# Reading a minibinder interface on a GGDEF domain-containing protein

The target, a GGDEF domain-containing protein from unclassified Candidatus Rokubacteria: MRYVVSLVCLGIDETGRAAWPASELAQRVAPSIRATDAISARNGDCITMLLVDAEDTNLPTIMDRLTPGLEGIPWSAGGACYPKTAANADELLKQAETMMARAKVDGGRRFYLPA

The starting design, a 66-residue minibinder: MKRITPAAFVEILESLRAEPEVTPEEKEAISAQIESLKRGEAGAPEISLGLFDKILRHIEYVDRQQ

Modelled complex:
Amino acid sequence: MRYVVSLVCLGIDETGRAAWPASELAQRVAPSIRATDAISARNGDCITMLLVDAEDTNLPTIMDRLTPGLEGIPWSAGGACYPKTAANADELLKQAETMMARAKVDGGRRFYLPA
Amino acid sequence: MKRITPAAFVEILESLRAEPEVTPEEKEAISAQIESLKRGEAGAPEISLGLFDKILRHIEYVDRQQ
Repeated sequence: MRYVVSLVCLGIDETGRAAWPASELAQRVAPSIRATDAISARNGDCITMLLVDAEDTNLPTIMDRLTPGLEGIPWSAGGACYPKTAANADELLKQAETMMARAKVDGGRRFYLPA
Repeated sequence: MKRITPAAFVEILESLRAEPEVTPEEKEAISAQIESLKRGEAGAPEISLGLFDKILRHIEYVDRQQ
């Protein structure tokens, strides 16, 4: 029996970082995230969302729900899913951060998941 | 596969709150989150990074105990 949780890292591309601190990102997305979920600022430059009982197949729909609040922001996001893409909490965090970093390199305003 | 229902998540949070590594401030935040869940309040809480990481690791821990 396995629990399922997903993680999404959401950050700002370099050009917008000064204008959009992590607390602003958190405020923009919090209304669209369920009460069972949680948000934390990570390193001051991005937020991480814990999405309880969400599978990787749900993440595109969840991100679509968040993007109206992010309009005009040079955001980039990456996600991962325990246990499907990541075997443990450390891998889950690393995968989500890596996917966000790739989204930034590719020009931003996109959400990547591990293959 | 086991769903994490709101009730199951409350149990996970109660279990975490009892752990010795959880600080008094973190216990207060967990208690507030449990009450919010029981009242059906909307919106995800913003929590400290330390508590976020503890919740994530505790979900994995409880999962592996099953």

The site centered on target strands carrying V5, L7, A38 to R42 and T48 to V52, bordered by target Y3, T36, Y82 and A89. The binder laid helix 3 across these strands and paired the preceding loop with the backbone of target I39. Its N-terminus ran beside the target's own, while helices 1 and 2 met target T36.

All structures and binding effects here were predicted by a model, and none is an experimental result.

## Round 1: K2->E and E60->F

With K2->E and E60->F, the design was expected to be a weaker binder than the start. Binder E2 kept the backbone hydrogen bond to target R2 but no longer lay against M1 and Y3. Binder F60 reached target L92 but gave up the hydrogen bond to the A89 backbone. Either loss may have mattered, and neither mutation was kept.

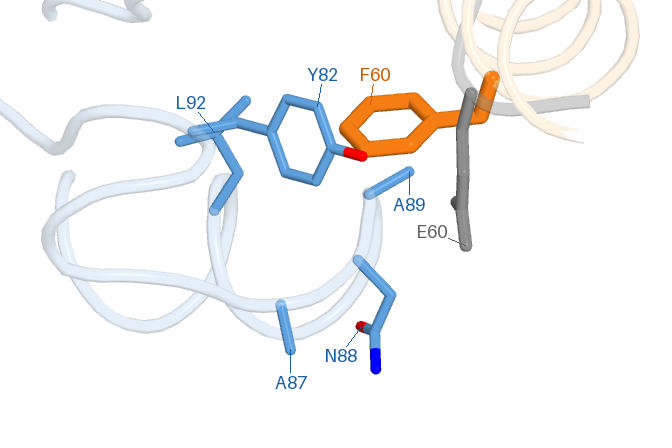
Binder E60->F near target Y82, N88, A89 and L92, with the old side chain gray, the new one orange and target residues blue. These views use one predicted model apiece and draw its polar contacts as dashes; the text goes by what most predictions agree on, which may be fewer bonds.

## Round 2: P6->H and D63->W

P6->H plus D63->W was computed to be unfavorable. Binder position 6 touched target T36 either way. Binder D63 had made a salt bridge with target R2 and hydrogen bonds to Y82 and the Y3 backbone. Tryptophan instead rested against target V5, Y82 and N88, probably a poor exchange for that polar network.

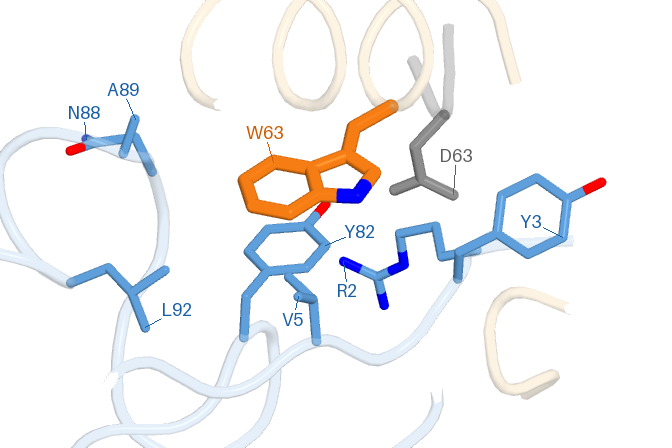
Binder D63->W among target R2, Y3, V5, Y82 and N88.

## Round 3: M1->S and K2->Y

M1->S and K2->Y made the design more likely to bind, by the model, and it became the best design so far. Binder S1 only grazed target V4, where methionine had packed. Binder Y2 kept the backbone hydrogen bond and leaned on target R2 and Y3 instead of M1 and Y3. These contacts did not clearly explain the gain.

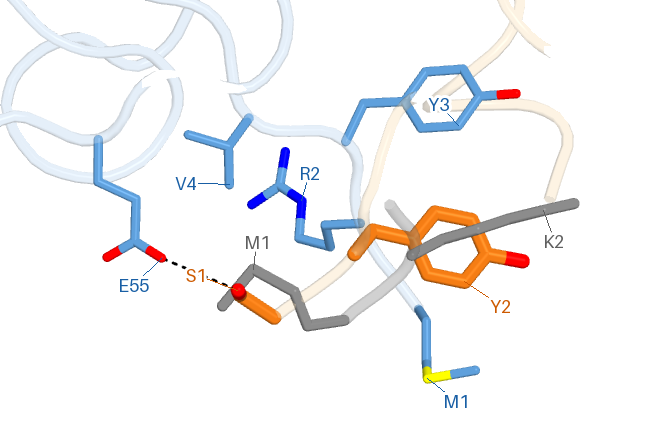
Binder M1->S and K2->Y beside target M1 to V4 and E55.

## Round 4: R3->F and R64->F

The variant with R3->F and R64->F was expected to be a weaker binder. Binder F3 still touched target D53 but could not replace arginine's salt bridge, a plausible cost. Binder R64 had only brushed target A87 and N88, and phenylalanine found no lasting partner there.

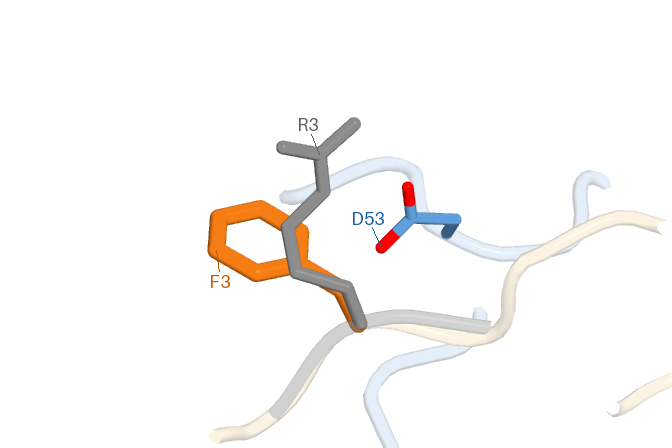
Binder R3->F next to target D53.

## Round 5: F9->Q and E46->I

Together, F9->Q and E46->I were computed to be favorable, and both were carried forward. Binder Q9 preserved contact with target T36 and V52 while adding a hydrogen bond to the T36 backbone. Binder E46 had hardly engaged the target, whereas isoleucine settled against its helix at A26, Q27 and A30. An amide suits exposed backbone and a nonpolar branch suits alanines, so either could have helped.

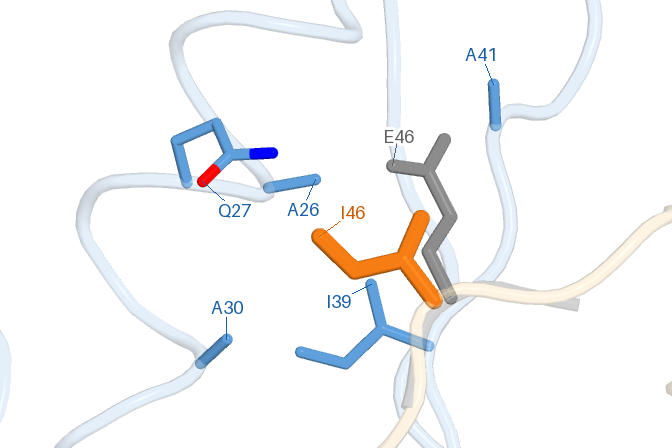
Binder E46->I with target A26, Q27, A30, I39 and A41.

## Round 6: I12->Y and L37->Y

I12->Y with L37->Y left the design far less likely to bind, by the model. Binder Y12 kept target Y3 and added V52, while binder Y37 kept target T36 but lost A35. Binder P6 and Q66 also lost contacts. The rings may have been too bulky, although the contact changes looked modest for such a drop.

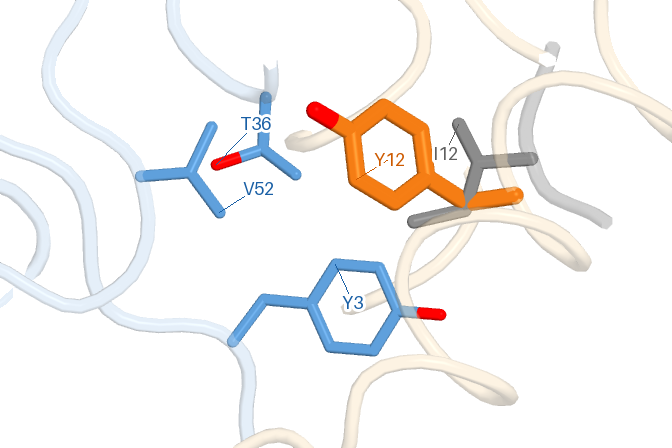
Binder I12->Y near target Y3, T36 and V52.

## Round 7: I59->V and D63->N

I59->V and D63->N were computed to be unfavorable. The shorter binder V59 touched target V5 but no longer Y3. Binder N63 retained the hydrogen bond to the target's Y3 backbone, yet lost the R2 salt bridge and the Y82 hydrogen bond. Even conservative mutations could thus remove potentially useful reach or charge.

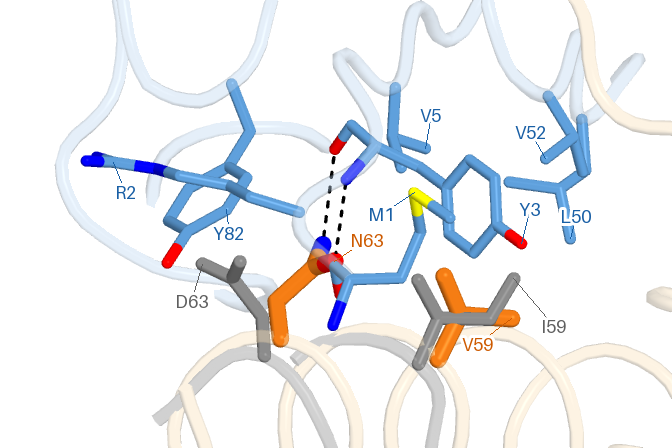
Binder I59->V and D63->N with target R2, Y3, V5 and Y82.

## Round 8: F52->N and E60->D

After F52->N and E60->D, the design was expected to be a much weaker binder. Binder F52 had covered target L7, A38 to S40 and T48 to L50, whereas asparagine met only S40. Binder D60 hydrogen-bonded to target Y82 but lost glutamate's hold on the A89 backbone. Binder I47 and L49 also lost hydrogen bonds to target S40. Uncovering the hydrophobic patch was a likely cause, though it was not tested alone.

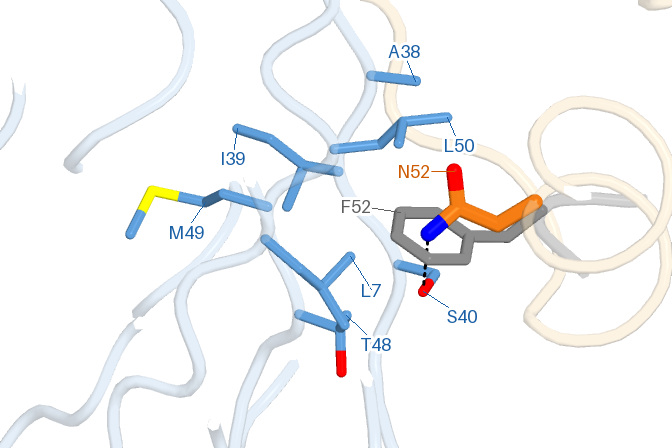
Binder F52->N over target L7, A38, S40 and L50.

## Round 9: S1->W and Y2->D

S1->W and Y2->D made binding less likely, by the model. Binder S1 had no stable contact, and tryptophan merely skimmed target E55. Binder D2 lost tyrosine's packing against target M1 and Y3. As in round 1, an acid at position 2 seemed a poor match for those side chains.

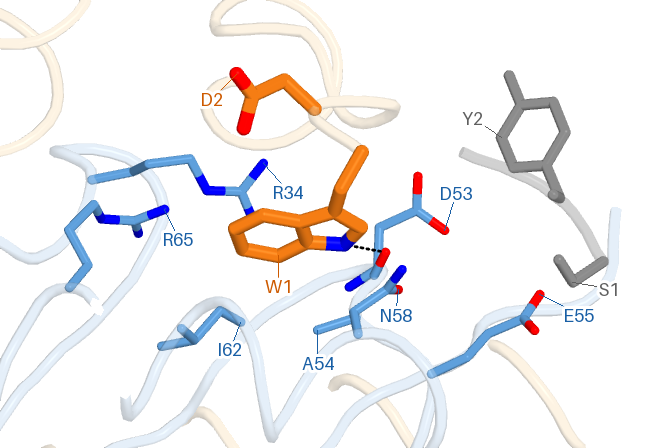
Binder S1->W and Y2->D, with the old binder laid onto the new pose, near target R34, D53 and E55.

## Round 10: D63->R and R64->V

D63->R with R64->V was computed to be about neutral and was not adopted. Binder R63 lost the salt bridge and put a positive charge near target R2, but hydrogen-bonded to the R2 and Y3 backbones and lay against Y82 and P83, perhaps compensating. Binder V64 gave up a hydrogen bond to the target's A87 backbone.

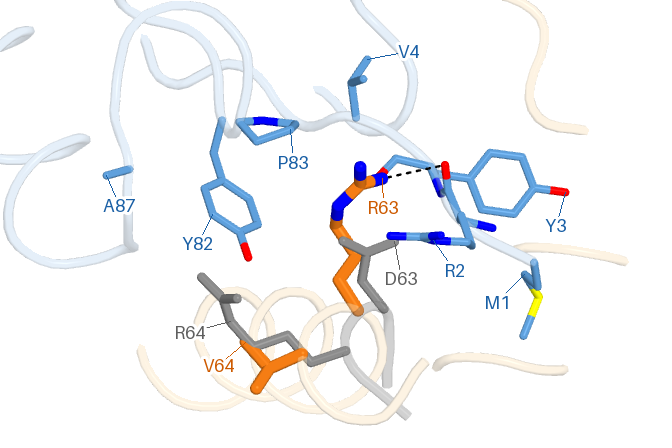
Binder D63->R and R64->V among target R2, Y3, Y82, P83 and A87.

## Round 11: Q9->I and L37->W

Q9->I and L37->W were expected to give a weaker binder. Binder I9 still met target T36 and V52, but its side chain could not hydrogen-bond to the T36 backbone. Binder W37 lost target A35, and binder P6 lost target T36. Both losses had also accompanied Y37, suggesting little room for a ring there.

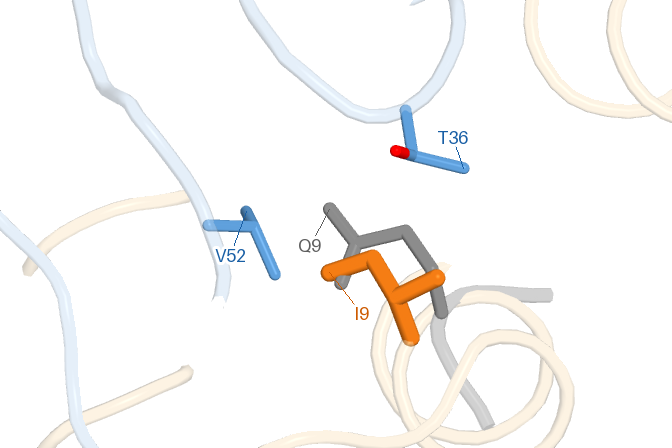
Binder Q9->I beside target T36 and V52.

## Round 12: Y2->I and S48->D

With Y2->I and S48->D, binding was about as likely, by the model, so the best design so far stood. Like tyrosine, binder I2 lay against target M1 and Y3. It also regained the backbone hydrogen bond to target R2, which tyrosine had by then lost. Binder position 48 stayed only loosely in touch with target S40.

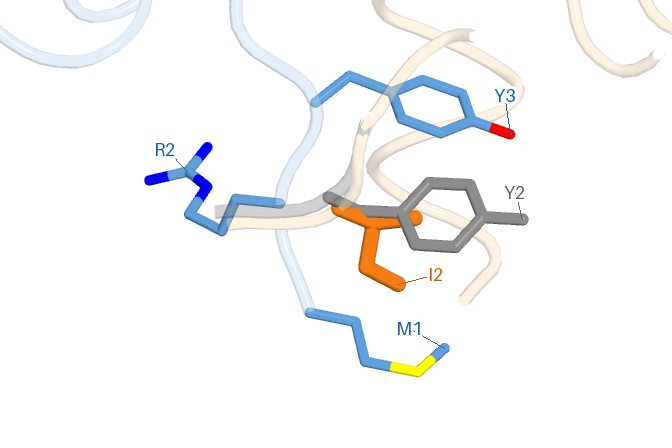
Binder Y2->I alongside target M1, R2 and Y3.

## Round 13: Y2->K and A8->V

Y2->K and A8->V were computed to be favorable, giving a new best design so far. Binder K2, the starting residue, kept the packing on target M1 and Y3 and restored the backbone bond to R2. Binder V8 reached target Y3, where alanine had made no lasting contact. Isoleucine had offered the same position 2 contacts without a gain, which hinted at a role for valine without isolating it.

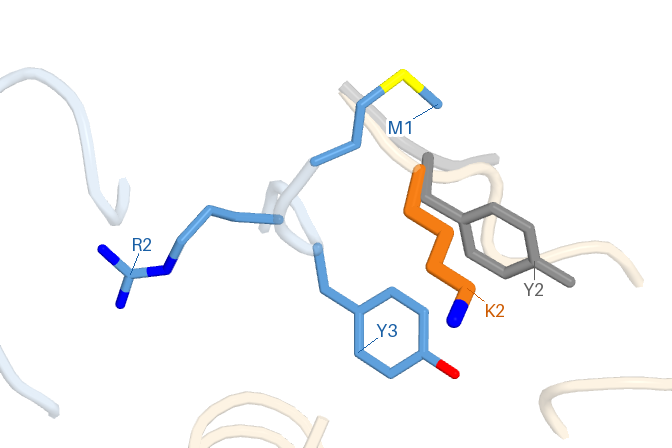
Binder Y2->K alongside target M1, R2 and Y3.

## Round 14: G43->W and E60->L

The G43->W and E60->L variant was expected to bind about equally well and was set aside. Binder W43 exchanged a backbone hydrogen bond with target I33 for packing on P31. Binder L60 touched target Y82, N88 and A89 without glutamate's hydrogen bond. Added nonpolar contact may have offset the polar losses, which included binder R3's salt bridge.

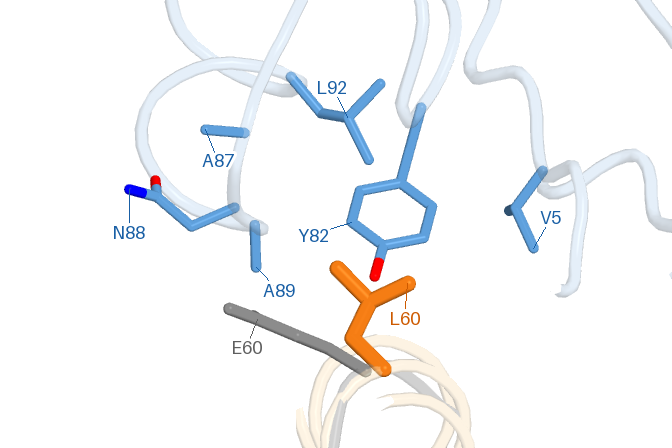
Binder E60->L near target Y82, N88, A89 and L92.

## Round 15: K2->L and R57->Y

K2->L and R57->Y were computed to make little difference and were not retained. Binder L2 reproduced lysine's contacts, suggesting that they needed no positive charge. Binder Y57 replaced the salt bridge to target D90 with a hydrogen bond and rested on A89 and D90, apparently an even trade.

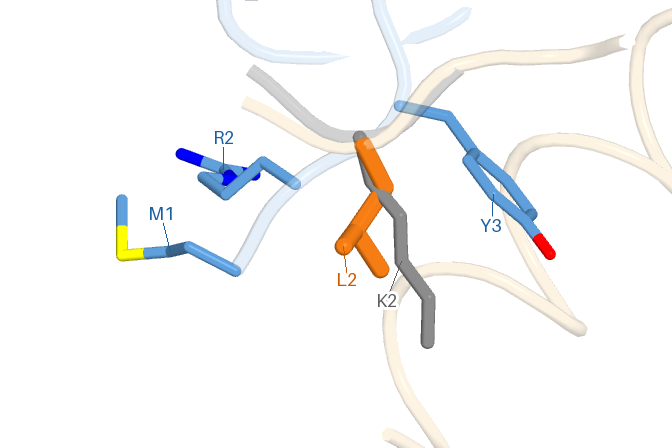
Binder K2->L alongside target M1, R2 and Y3.

## Round 16: Q9->M and R64->K

Q9->M plus R64->K left the design about as likely to bind, by the model, and neither was kept. Binder M9 lost the hydrogen bond and most contact with target T36. Binder K64 still bonded to the target's A87 backbone and added contact with Y82. Either that compensated, or glutamine's bond mattered little.

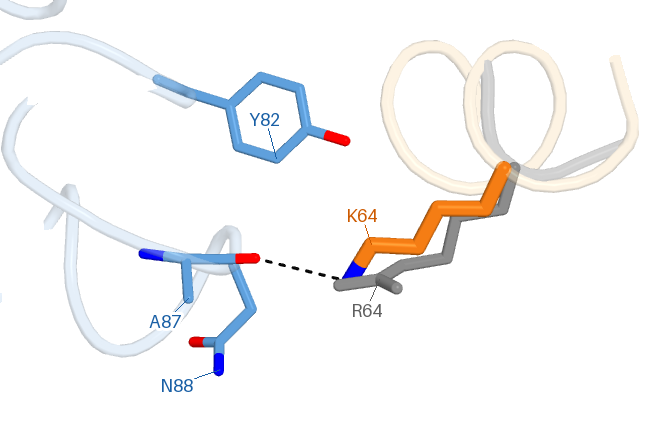
Binder R64->K near target Y82, A87 and N88.

## Round 17: D53->Y and R57->A

D53->Y and R57->A were computed to be roughly neutral and were not carried forward. Binder D53 and R57 had formed salt bridges with target R42 and D90, respectively, and both disappeared. Those bridges may have been worth little, or binder L56's new contacts with target L7 and L92 made up for them.

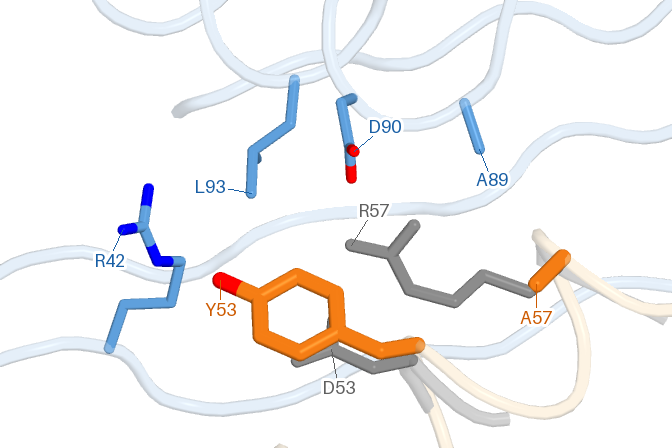
Binder D53->Y and R57->A with target R42, A89, D90 and L93.

## What this target wanted from a binder

The overall best was the round 13 design: SKRITPAVQVEILESLRAEPEVTPEEKEAISAQIESLKRGEAGAPIISLGLFDKILRHIEYVDRQQ

It differed from the start by M1->S, A8->V, F9->Q and E46->I. Its interface was predicted with confidence, and it was expected to be a far stronger binder than the start.

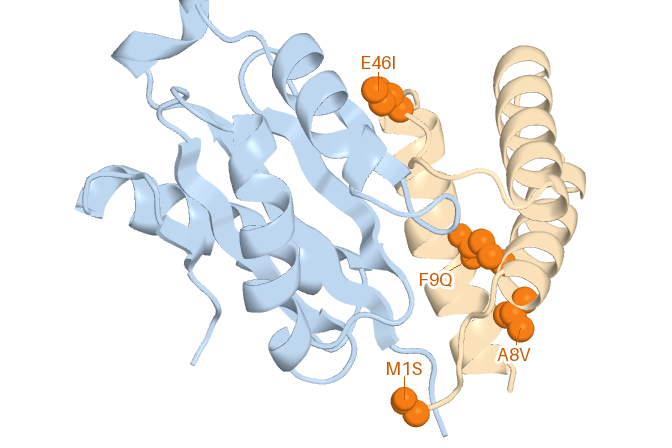
The whole final complex, with the target pale blue, the binder pale orange and side chains that differ from the start as orange spheres.

Because mutations came in pairs, preferences at single positions remained inferences. The predictions favored a large hydrophobic side chain, binder F52, over target L7, A38 and L50, with the binder's P45 to L49 backbone bonded to target I39 and S40. Around that center they favored aliphatic residues: binder I46 on target A26 and A30, binder V8 and I12 on target Y3, binder L37 on target A35 and T36, and binder I59 on target V5.

At the edges, they favored binder R3 opposite target D53, and a side chain at binder position 2 with enough nonpolar surface to cover target M1 and Y3. Glutamine or methionine served at binder position 9, glutamate or leucine at 60, and hydrogen-bonding aspartate or arginine at 63. The salt bridges from binder positions 53 and 57 appeared replaceable.

The predictions most strongly disfavored the variants with a small polar residue at binder position 52 or tyrosines at 12 and 37. They also argued against acids at 2, phenylalanine at 3, tryptophan at 37, phenylalanine or aspartate at 60, and tryptophan or asparagine at 63.